The target is a glutathione peroxidase from an unclassified Phenylobacterium, possibly a single domain of it.

Target sequence: MSEETPPALPDRLSVDPNSPYYDADVLQRNVGVRFKGQDKTNVEEYCVSEGWVRLAVGNSKDRHGNALTMKLQGPVEPYYREG

Starting nanobody (VHH) binder, numbered sequentially along the chain: QVQLVESGGGLVQAGGSLRLSCAASRRTDLLKYMAWFRQAPGKEREFVAKIRGSDGSTTYGDSVKGRFTISRDNAEYLVYLQMDSLKPEDTAVYYCAAEEYSLYPTDDPFRGYWGQGTQVTVSS

Co-folded model of the target and the binder:
């Protein structure tokens, strides 16, 4: 329905609601991430200026029950996925 | 992490009404969806209703459309399912679920975000 221009994507964005980089207003607009030129799955956080993505690592968990993640360095391009 | 606790289940006569509640550990309007699912013995889990966090719009499963109403109280982190005109086939365990946002398409958006369930039994 709405055709308003979406906000500029932030330099860093996380899906973890406990992160200071969580932003529901942006996330509700269907964000995707290209990493090294390809759409990337399992992405939980990105940072364009530092050039990394944080990925969920399988089903592994730390001693607090949180999912384990890893950072991969490389070019990052967030974008709004088409509906 | 989102914790969800359902309440309000019980035994009710066919044609009756029941209201389920789901208490969330965080603001439900910051989640992509809050939803109700149900599962009868020996059957697959069935979608019942969902409410979008961002604008409160609702979607219903065909078997409950017109009889059930999902609603919410954002200030108290509550989501409700008002069930009217109940039938014996509505007998099931009802689960509250949450969908978080993602940065990629996923085939199981509600994974890991379920309450313990509350039993609803509709007698004829």
């Amino acid at each position: 329905m709405s055709e308003e221009t979406p906000p500029a994507l932030p330099d860093r964005l996380s899906v973890d609601p406990n992160s200071p980089y969580y932003d529901a207003d942006v996330l509700q607009r269907n964000v995707g991430v290209r990493f090294k030129g390809q759409d990337k799955t399992n992405v939980e956080e990105y940072c364009v200026s530092e050039g990394w993505v944080r990925l969920a690592v399988g089903n592994s968990k730390d001693r607090h029950g949180n999912a384990l993640t890893m950072k991969l360095q490389g070019p990052v391009e967030p974008y709004y996925r088409e509906g | 992490q989102v914790q969800l606790v359902e309440s309000g289940g019980g035994l009710v006569q066919a044609g009756g009404s029941l209201r389920l509640s789901c208490a969330a550990s965080r603001r439900t309007d910051l989640l992509k969806y809050m939803a109700w699912f149900r599962q009868a013995p020996g059957k697959e889990r069935e979608f019942v209703a969902k409410i979008r966090g961002s604008d409160g719009s609702t979607t219903y499963g065909d078997s409950v459309k017109g009889r059930f109403t999902i609603s919410r109280d954002n200030a108290e982190y509550l989501v409700y399912l008002q069930m009217d005109s109940l039938k014996p086939e509505d007998t099931a365990v009802y689960y509250c679920a949450a969908e978080e946002y993602s940065l990629y398409p996923t085939d199981d958006p509600f994974r890991g975000y379920w309450g313990q369930g509350t039993q609803v039994t509709v007698s004829s």

Every structure and binding outcome described here is a computed prediction, not a measurement.

## Step 1: position 100

Changing binder Glu100 to Gly, in CDR3, greatly improves predicted binding. The glutamate only grazes target Val15 and Pro17, and glycine makes no lasting contact. Elsewhere, the backbone of binder Gln1 gains a hydrogen bond to target Asn18, while binder Leu103 loses contact with target Glu44. The benefit may come from removing a negative charge near that acidic residue. This variant becomes the parent sequence, on which further substitutions are made.

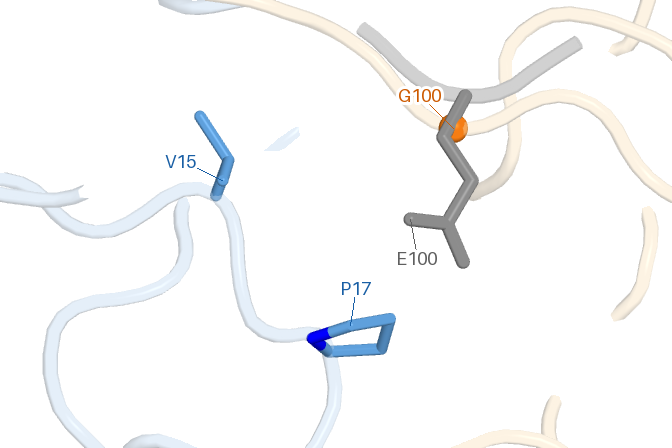
Binder Glu100 to Gly, with the old side chain in gray, the new residue in orange, and target Val15 and Pro17 in blue. Only one of the repeated predictions is pictured each time, with dashes for its possible hydrogen bonds; the text follows the consensus of the predictions, so the two can differ.

## Step 2: positions 26 and 101

Binder Arg26 to Thr in CDR1, with Tyr101 to Leu in CDR3, is predicted to be very harmful. Position 26 trades a hydrogen bond to target Asn18 for contact with Pro17. Leu101 still meets the target's helical Ala24, Leu27 and Gln28, but without a broad aromatic ring. Binder Tyr104 leaves target Asn42 for Gly32 and Asp39 and gains a backbone hydrogen bond with Val31. Either substitution could be responsible, and neither is kept.

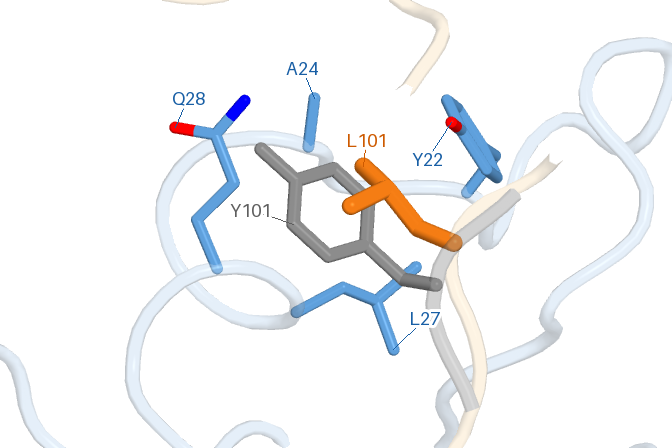
Binder Tyr101 to Leu beside target Tyr22, Ala24, Leu27 and Gln28.

## Step 3: positions 30 and 101

With binder Leu30 to Ser in CDR1 and Tyr101 to Phe, predicted binding is sharply reduced. Ser30 keeps the backbone hydrogen bond to target Tyr22 but loses leucine's contact with Ala24. Phe101 retains tyrosine's contacts and adds target Tyr22. Binder Arg26 also gains a hydrogen bond to the backbone of target Pro17, and binder Arg111 a salt bridge to target Glu44. These gains apparently cannot offset losing the leucine's bulk, the tyrosine's hydroxyl, or both. The parent sequence stays.

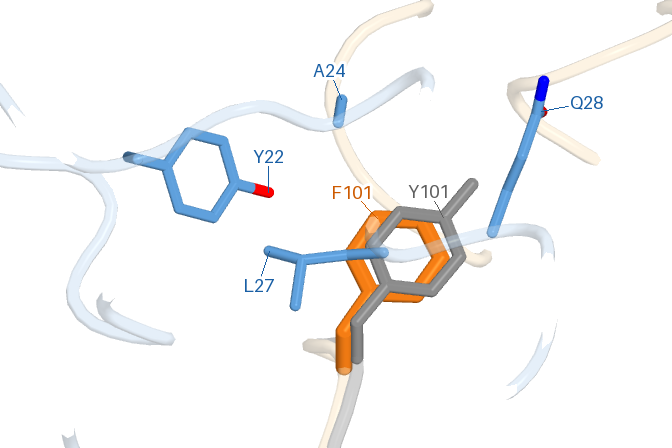
Binder Tyr101 to Phe with target Tyr22, Ala24, Leu27 and Gln28.

## Step 4: positions 26 and 100

Binder Arg26 to Lys together with Gly100 to Lys is predicted to be helpful. Lys26 rests against target Pro17 and Asn18, replacing arginine's hydrogen bond to Asn18. Where glycine had no partner, Lys100 forms a salt bridge with target Glu44, and binder Arg111 joins it. Charge pairing is a plausible cause and fits the earlier benefit of removing Glu100, although the substitutions are not tested separately. Both enter the parent sequence.

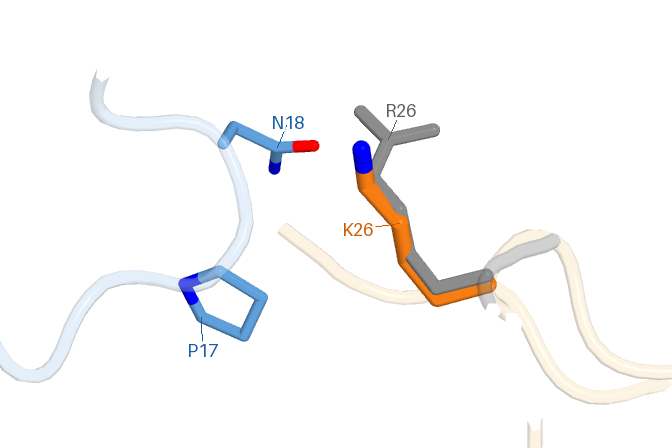
Binder Arg26 to Lys near target Pro17 and Asn18.

## Step 5: positions 30 and 105

Binder Leu30 to Thr with Pro105 to Asn is far inferior by the score. The backbone hydrogen bond from position 30 to target Tyr22 survives. In CDR3, Asn105 loses the contact that proline makes with target Arg81. Proline also restricts the backbone, so its removal may loosen the loop, though Thr30 could share the cost. Both are discarded.

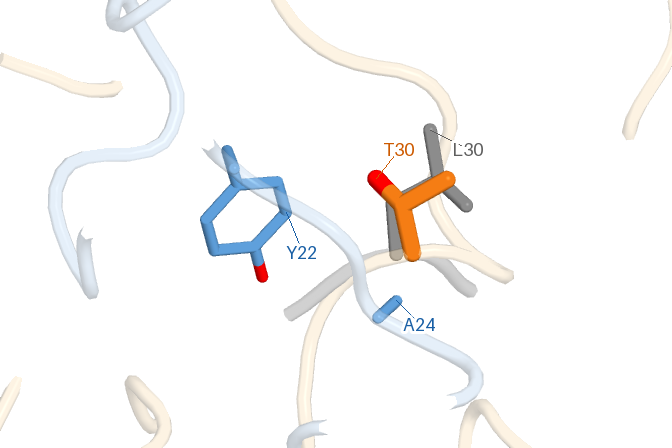
Binder Leu30 to Thr next to target Tyr22 and Ala24.

## Step 6: positions 101 and 103

Changing binder Tyr101 to Asn and Leu103 to Met is predicted to be severely damaging. In the parent sequence, Tyr101 lies against target Ala24, Leu27 and Gln28, while Leu103 sits among target Val15, Val31, Val33 and Val43. The variant cannot be placed reliably, so its contacts are unknown. A small amide and a flexible, unbranched chain may fit these largely nonpolar surfaces less well. Neither is kept.

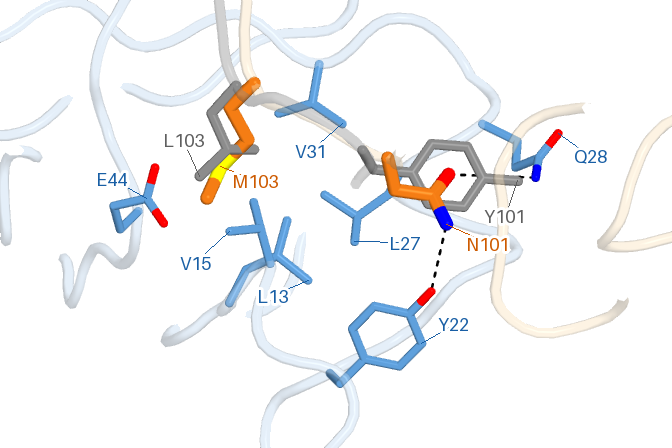
Binder Tyr101 to Asn and Leu103 to Met, with target residues including Val15, Leu27, Gln28 and Val31.

## Step 7: positions 101 and 105

Binder Tyr101 to Pro plus Pro105 to Ser greatly reduces predicted binding. The original residues touch the target helix and target Arg81, respectively, whereas the variant has no dependable binding position. Removing one proline and introducing another may reshape CDR3, in addition to costing it an aromatic ring. The parent sequence stands.

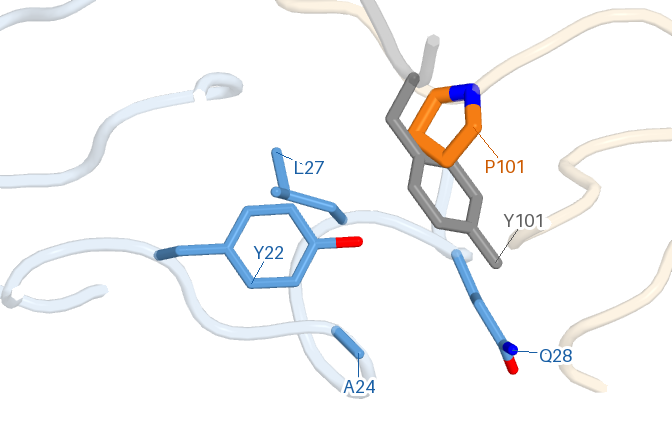
Binder Tyr101 to Pro beside target Tyr22, Ala24, Leu27 and Gln28.

## Step 8: positions 101 and 103

Binder Tyr101 to Phe with Leu103 to Ala is predicted to be very harmful. The modelled complex is too uncertain to show new contacts. Alanine is probably too short to fill leucine's place among the target valines. However, Phe101 also appears in the unfavorable step 3, so it cannot be assumed harmless. The pair is dropped.

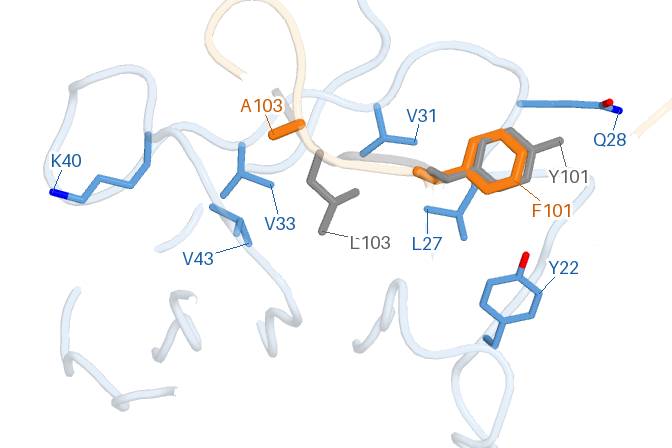
Binder Tyr101 to Phe and Leu103 to Ala, with target residues including Leu27, Gln28, Val31, Val33 and Val43.

## Step 9: position 30

Binder Leu30 to Ile leaves predicted binding essentially unchanged. Isoleucine preserves the backbone hydrogen bond to target Tyr22 and also leans against that residue. The position seems to accept another hydrophobic side chain of the same size, but the added contact brings no clear benefit. Leu30 stays.

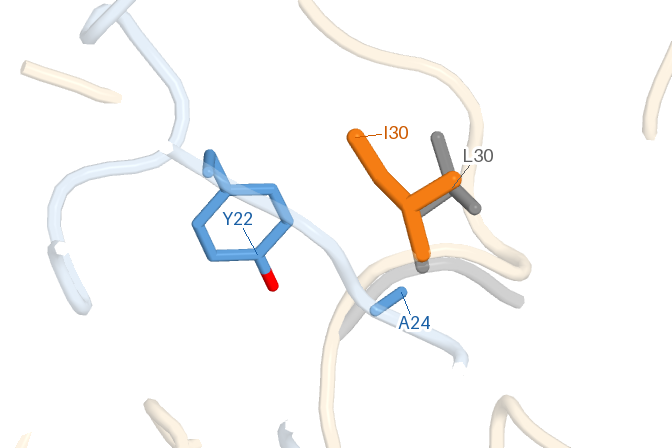
Binder Leu30 to Ile next to target Tyr22 and Ala24.

## Step 10: positions 104 and 113

Binder Tyr104 to Glu and Tyr113 to Ile, both in CDR3, give a design far inferior by the score. In the parent sequence, Tyr104 covers target Thr41, Asn42 and Val43, and Tyr113 rests on target Pro17. The variant's placement is unreliable. Flat rings may suit both surfaces better, and Glu104 might be repelled by target Glu44. Both tyrosines stay.

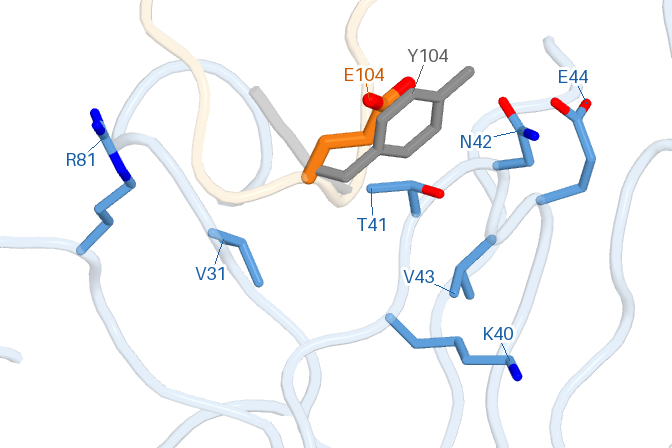
Binder Tyr104 to Glu, with target residues including Thr41, Asn42, Val43 and Glu44.

## Step 11: positions 101 and 105

Binder Tyr101 to Ser with Pro105 to Glu is predicted to be highly damaging. No trustworthy arrangement replaces the old contacts with the target helix and Arg81. Glutamate could in principle pair with that arginine, but nothing here shows that it does. Lost ring contacts and a looser loop are possible causes. Neither substitution is retained.

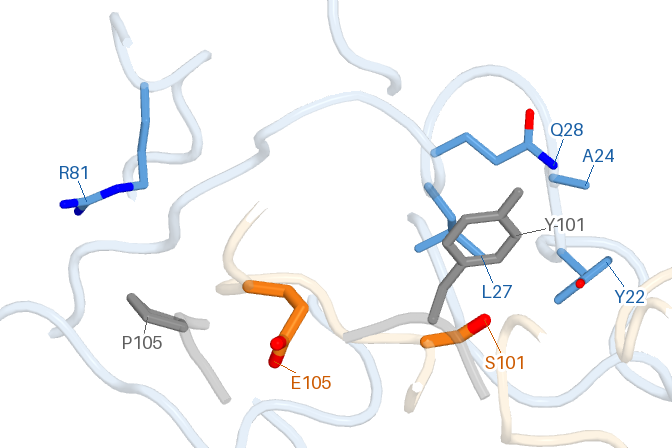
Binder Tyr101 to Ser and Pro105 to Glu with target Tyr22, Ala24, Leu27, Gln28 and Arg81.

## Step 12: position 101

Binder Tyr101 to Gly alone strongly reduces predicted binding. The side chain that meets target Ala24, Leu27 and Gln28 is gone, and the binder's position becomes uncertain. This step isolates position 101 as important, probably for its packing against the helix, although glycine's flexibility may add to the loss. Tyr101 is kept.

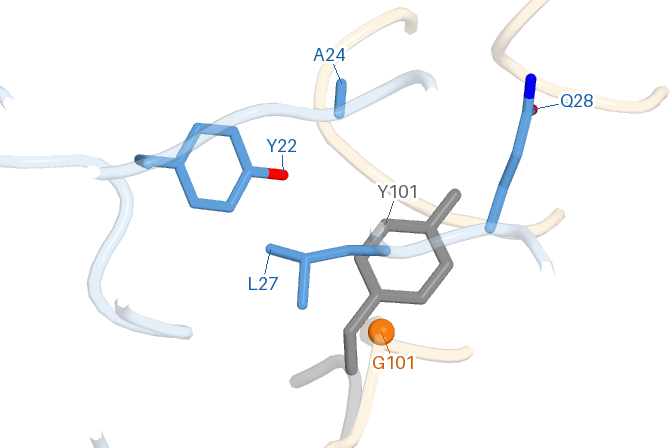
Binder Tyr101 to Gly beside target Tyr22, Ala24, Leu27 and Gln28.

## Step 13: position 102

Changing binder Ser102 to Val in CDR3 is predicted to be very harmful. Both residues only brush target Val15, Val31 and Arg81, so local contacts do not explain the result. Farther along the loop, binder Arg111 loses its salt bridge to target Glu44, and binder Tyr113 leaves target Pro17. The branched valine may disturb the loop's shape. Serine stays.

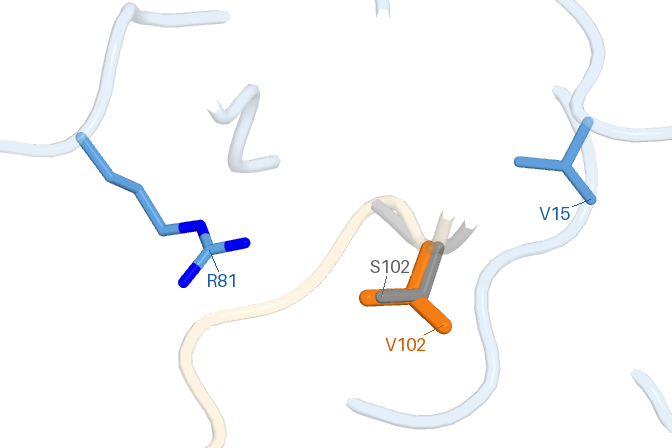
Binder Ser102 to Val near target Val15 and Arg81.

## Step 14: positions 103 and 104

By the score, binder Leu103 to Lys with Tyr104 to His is much inferior. The variant yields no reliable complex. If it sat like the parent sequence, lysine would carry a charge into the target's valine cluster, and histidine would offer a smaller ring to target Thr41, Asn42 and Val43. Either could be costly, and both are dropped.

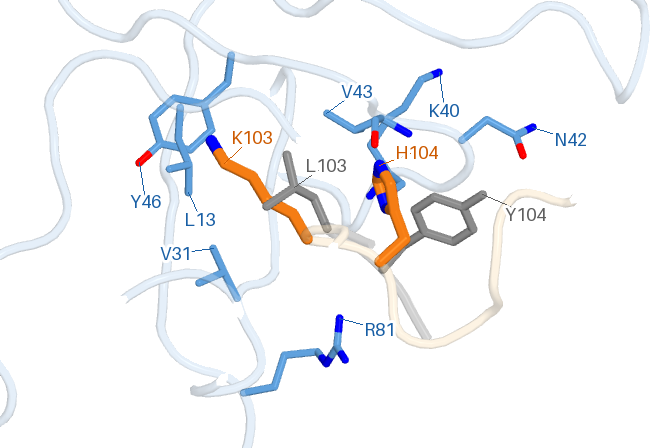
Binder Leu103 to Lys and Tyr104 to His, laid onto the parent sequence's pose, with target residues including Val31, Asn42 and Val43.

## Step 15: positions 103 and 111

Binder Leu103 to Tyr with Arg111 to His greatly reduces predicted binding. Tyr103 keeps the valine contacts, reaches target Leu13, Leu27, Gly32 and Tyr46, and hydrogen bonds to the backbone of Leu13. His111 loses the salt bridge to target Glu44, and binder Tyr104 loses contact with target Asn42. The larger ring may crowd the site, or the missing charge pair may outweigh the added contacts. The parent sequence stands.

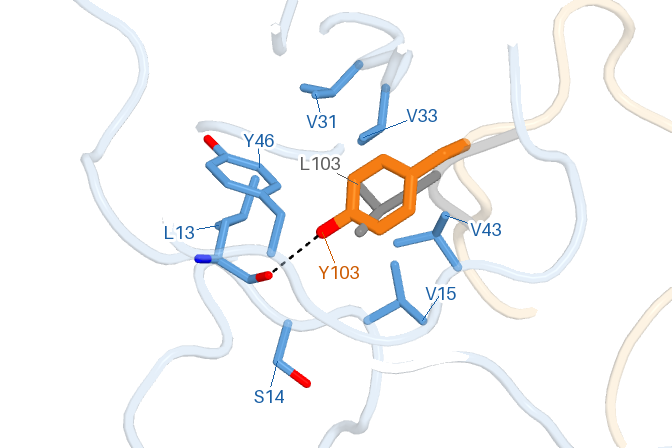
Binder Leu103 to Tyr among target residues including Leu13, Val15, Val31, Val33, Val43 and Tyr46.

## Step 16: positions 101 and 105

Binder Tyr101 to Trp plus Pro105 to Met is predicted to be severely damaging. Both new residues are large and hydrophobic, yet the complex is too uncertain to say whether they still reach the target helix and Arg81. Shape and backbone restraint may matter more here than hydrophobic bulk. Neither is carried forward.

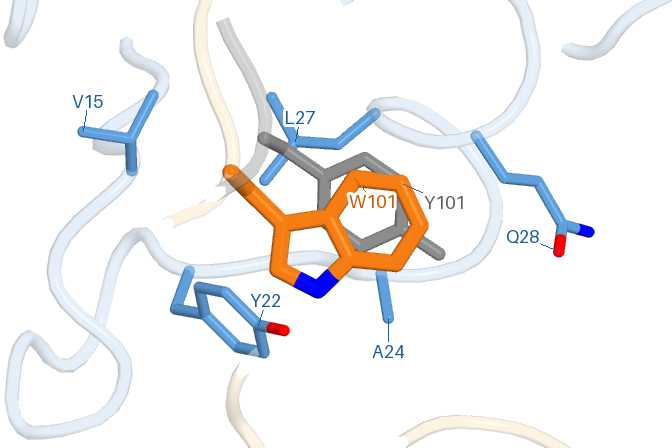
Binder Tyr101 to Trp with target Val15, Tyr22, Ala24, Leu27 and Gln28.

## Step 17: positions 102 and 103

With binder Ser102 to Glu and Leu103 to Ser, the design is far inferior by the score. Its contacts cannot be assigned with confidence. In the parent sequence's arrangement, Glu102 would bring a charge near target Val15 and Val31, while small, polar Ser103 would probably leave the valine cluster poorly covered. The pair is discarded.

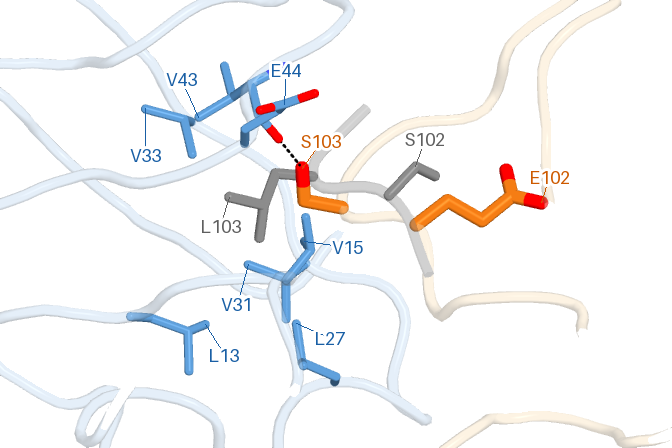
Binder Ser102 to Glu and Leu103 to Ser, with target residues including Val15, Val31, Val33, Val43 and Glu44.

## Step 18: positions 26 and 31

Binder Lys26 to Trp with Leu31 to Ile, both in CDR1, is predicted to be advantageous. Trp26 gives up lysine's contact with target Asn18 but stays against Pro17, and aromatic rings often stack well on proline. Ile31, like leucine, only skims target Pro17 and Tyr22.

Elsewhere, binder Gln3 replaces Gln1 as a hydrogen bond partner of target Asn18, and binder Val2 leaves target Pro17. Binder Leu30 gains contact with target Ala24, and the backbone of binder Gly112 hydrogen bonds to target Lys61. The benefit may be spread across these adjustments and cannot be assigned to one substitution. Both enter the parent sequence.

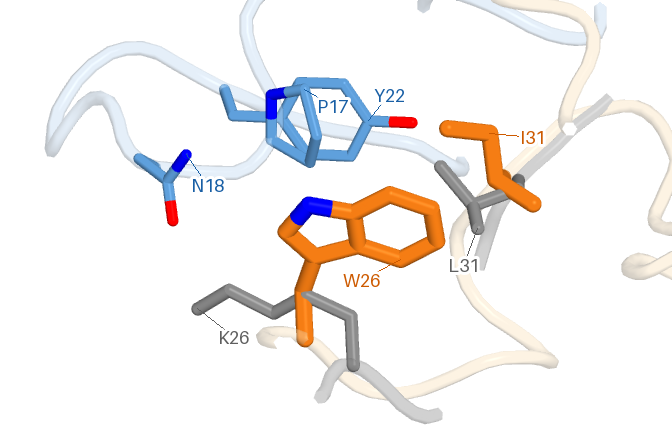
Binder Lys26 to Trp and Leu31 to Ile near target Pro17, Asn18 and Tyr22.

## Step 19: positions 31 and 54

Binder Ile31 to Leu, with Ser54 to Asp in CDR2, reduces predicted binding. Leu31 makes firmer contact with target Pro17, but neighboring binder Leu30 loses target Ala24. Position 54 hardly reaches target Gln28 as either residue. Together with step 18, this suggests that Ile31 helps position Leu30, although the new charge at 54 could also be responsible. Neither substitution is kept.

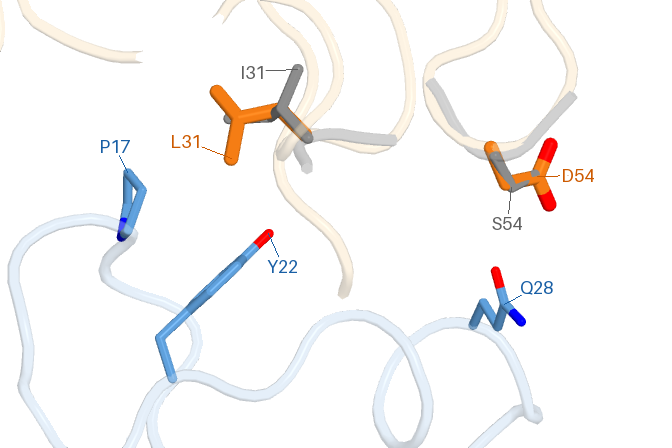
Binder Ile31 to Leu and Ser54 to Asp with target Pro17, Tyr22 and Gln28.

## The resulting design

The best design comes from step 18 and is far superior to the start by the score. Its net substitutions are Arg26 to Trp, Leu31 to Ile and Glu100 to Lys.

Final sequence: QVQLVESGGGLVQAGGSLRLSCAASWRTDLIKYMAWFRQAPGKEREFVAKIRGSDGSTTYGDSVKGRFTISRDNAEYLVYLQMDSLKPEDTAVYYCAAEKYSLYPTDDPFRGYWGQGTQVTVSS

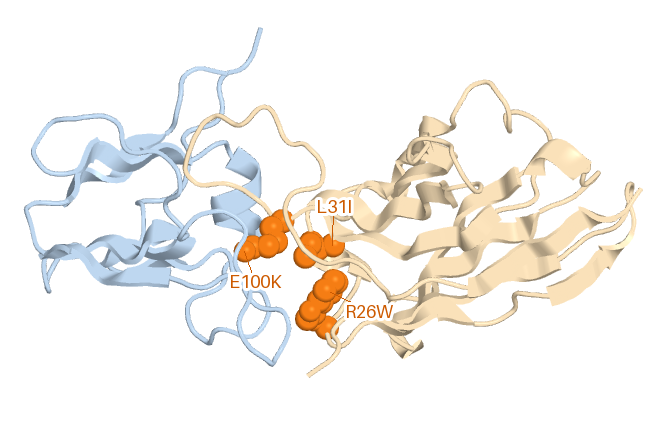
The whole final complex, with the target in pale blue, the binder in pale orange and side chains that differ from the start as orange spheres.

## What the predictions favor

The predictions favor an interface carried mainly by CDR3. Binder Tyr101 lies against target Leu27 and Gln28, and binder Leu103 supplies a medium-sized hydrophobic side chain to target Val15, Val31, Val33 and Val43. The ring of binder Tyr104 covers target Thr41 through Val43, and binder Pro105 meets target Arg81. Positive charges at binder positions 100 and 111 pair with target Glu44.

Around this core, the favored design sets aromatic Trp26 and Tyr113 against target Pro17. Binder position 30 hydrogen bonds to target Tyr22 through its backbone and accepts leucine or isoleucine, with isoleucine tentatively preferred at 31.

The clearest things to avoid in the binder, each tested alone, are glutamate at 100, glycine at 101 and valine at 102. Paired substitutions also argue, less directly, against small polar residues at 30 and against replacing Tyr101, Leu103, Tyr104 or Pro105, even when the replacement touches more of the target. The predictions favor keeping binder residues 101 to 105 intact, with positive charge on either side to meet target Glu44.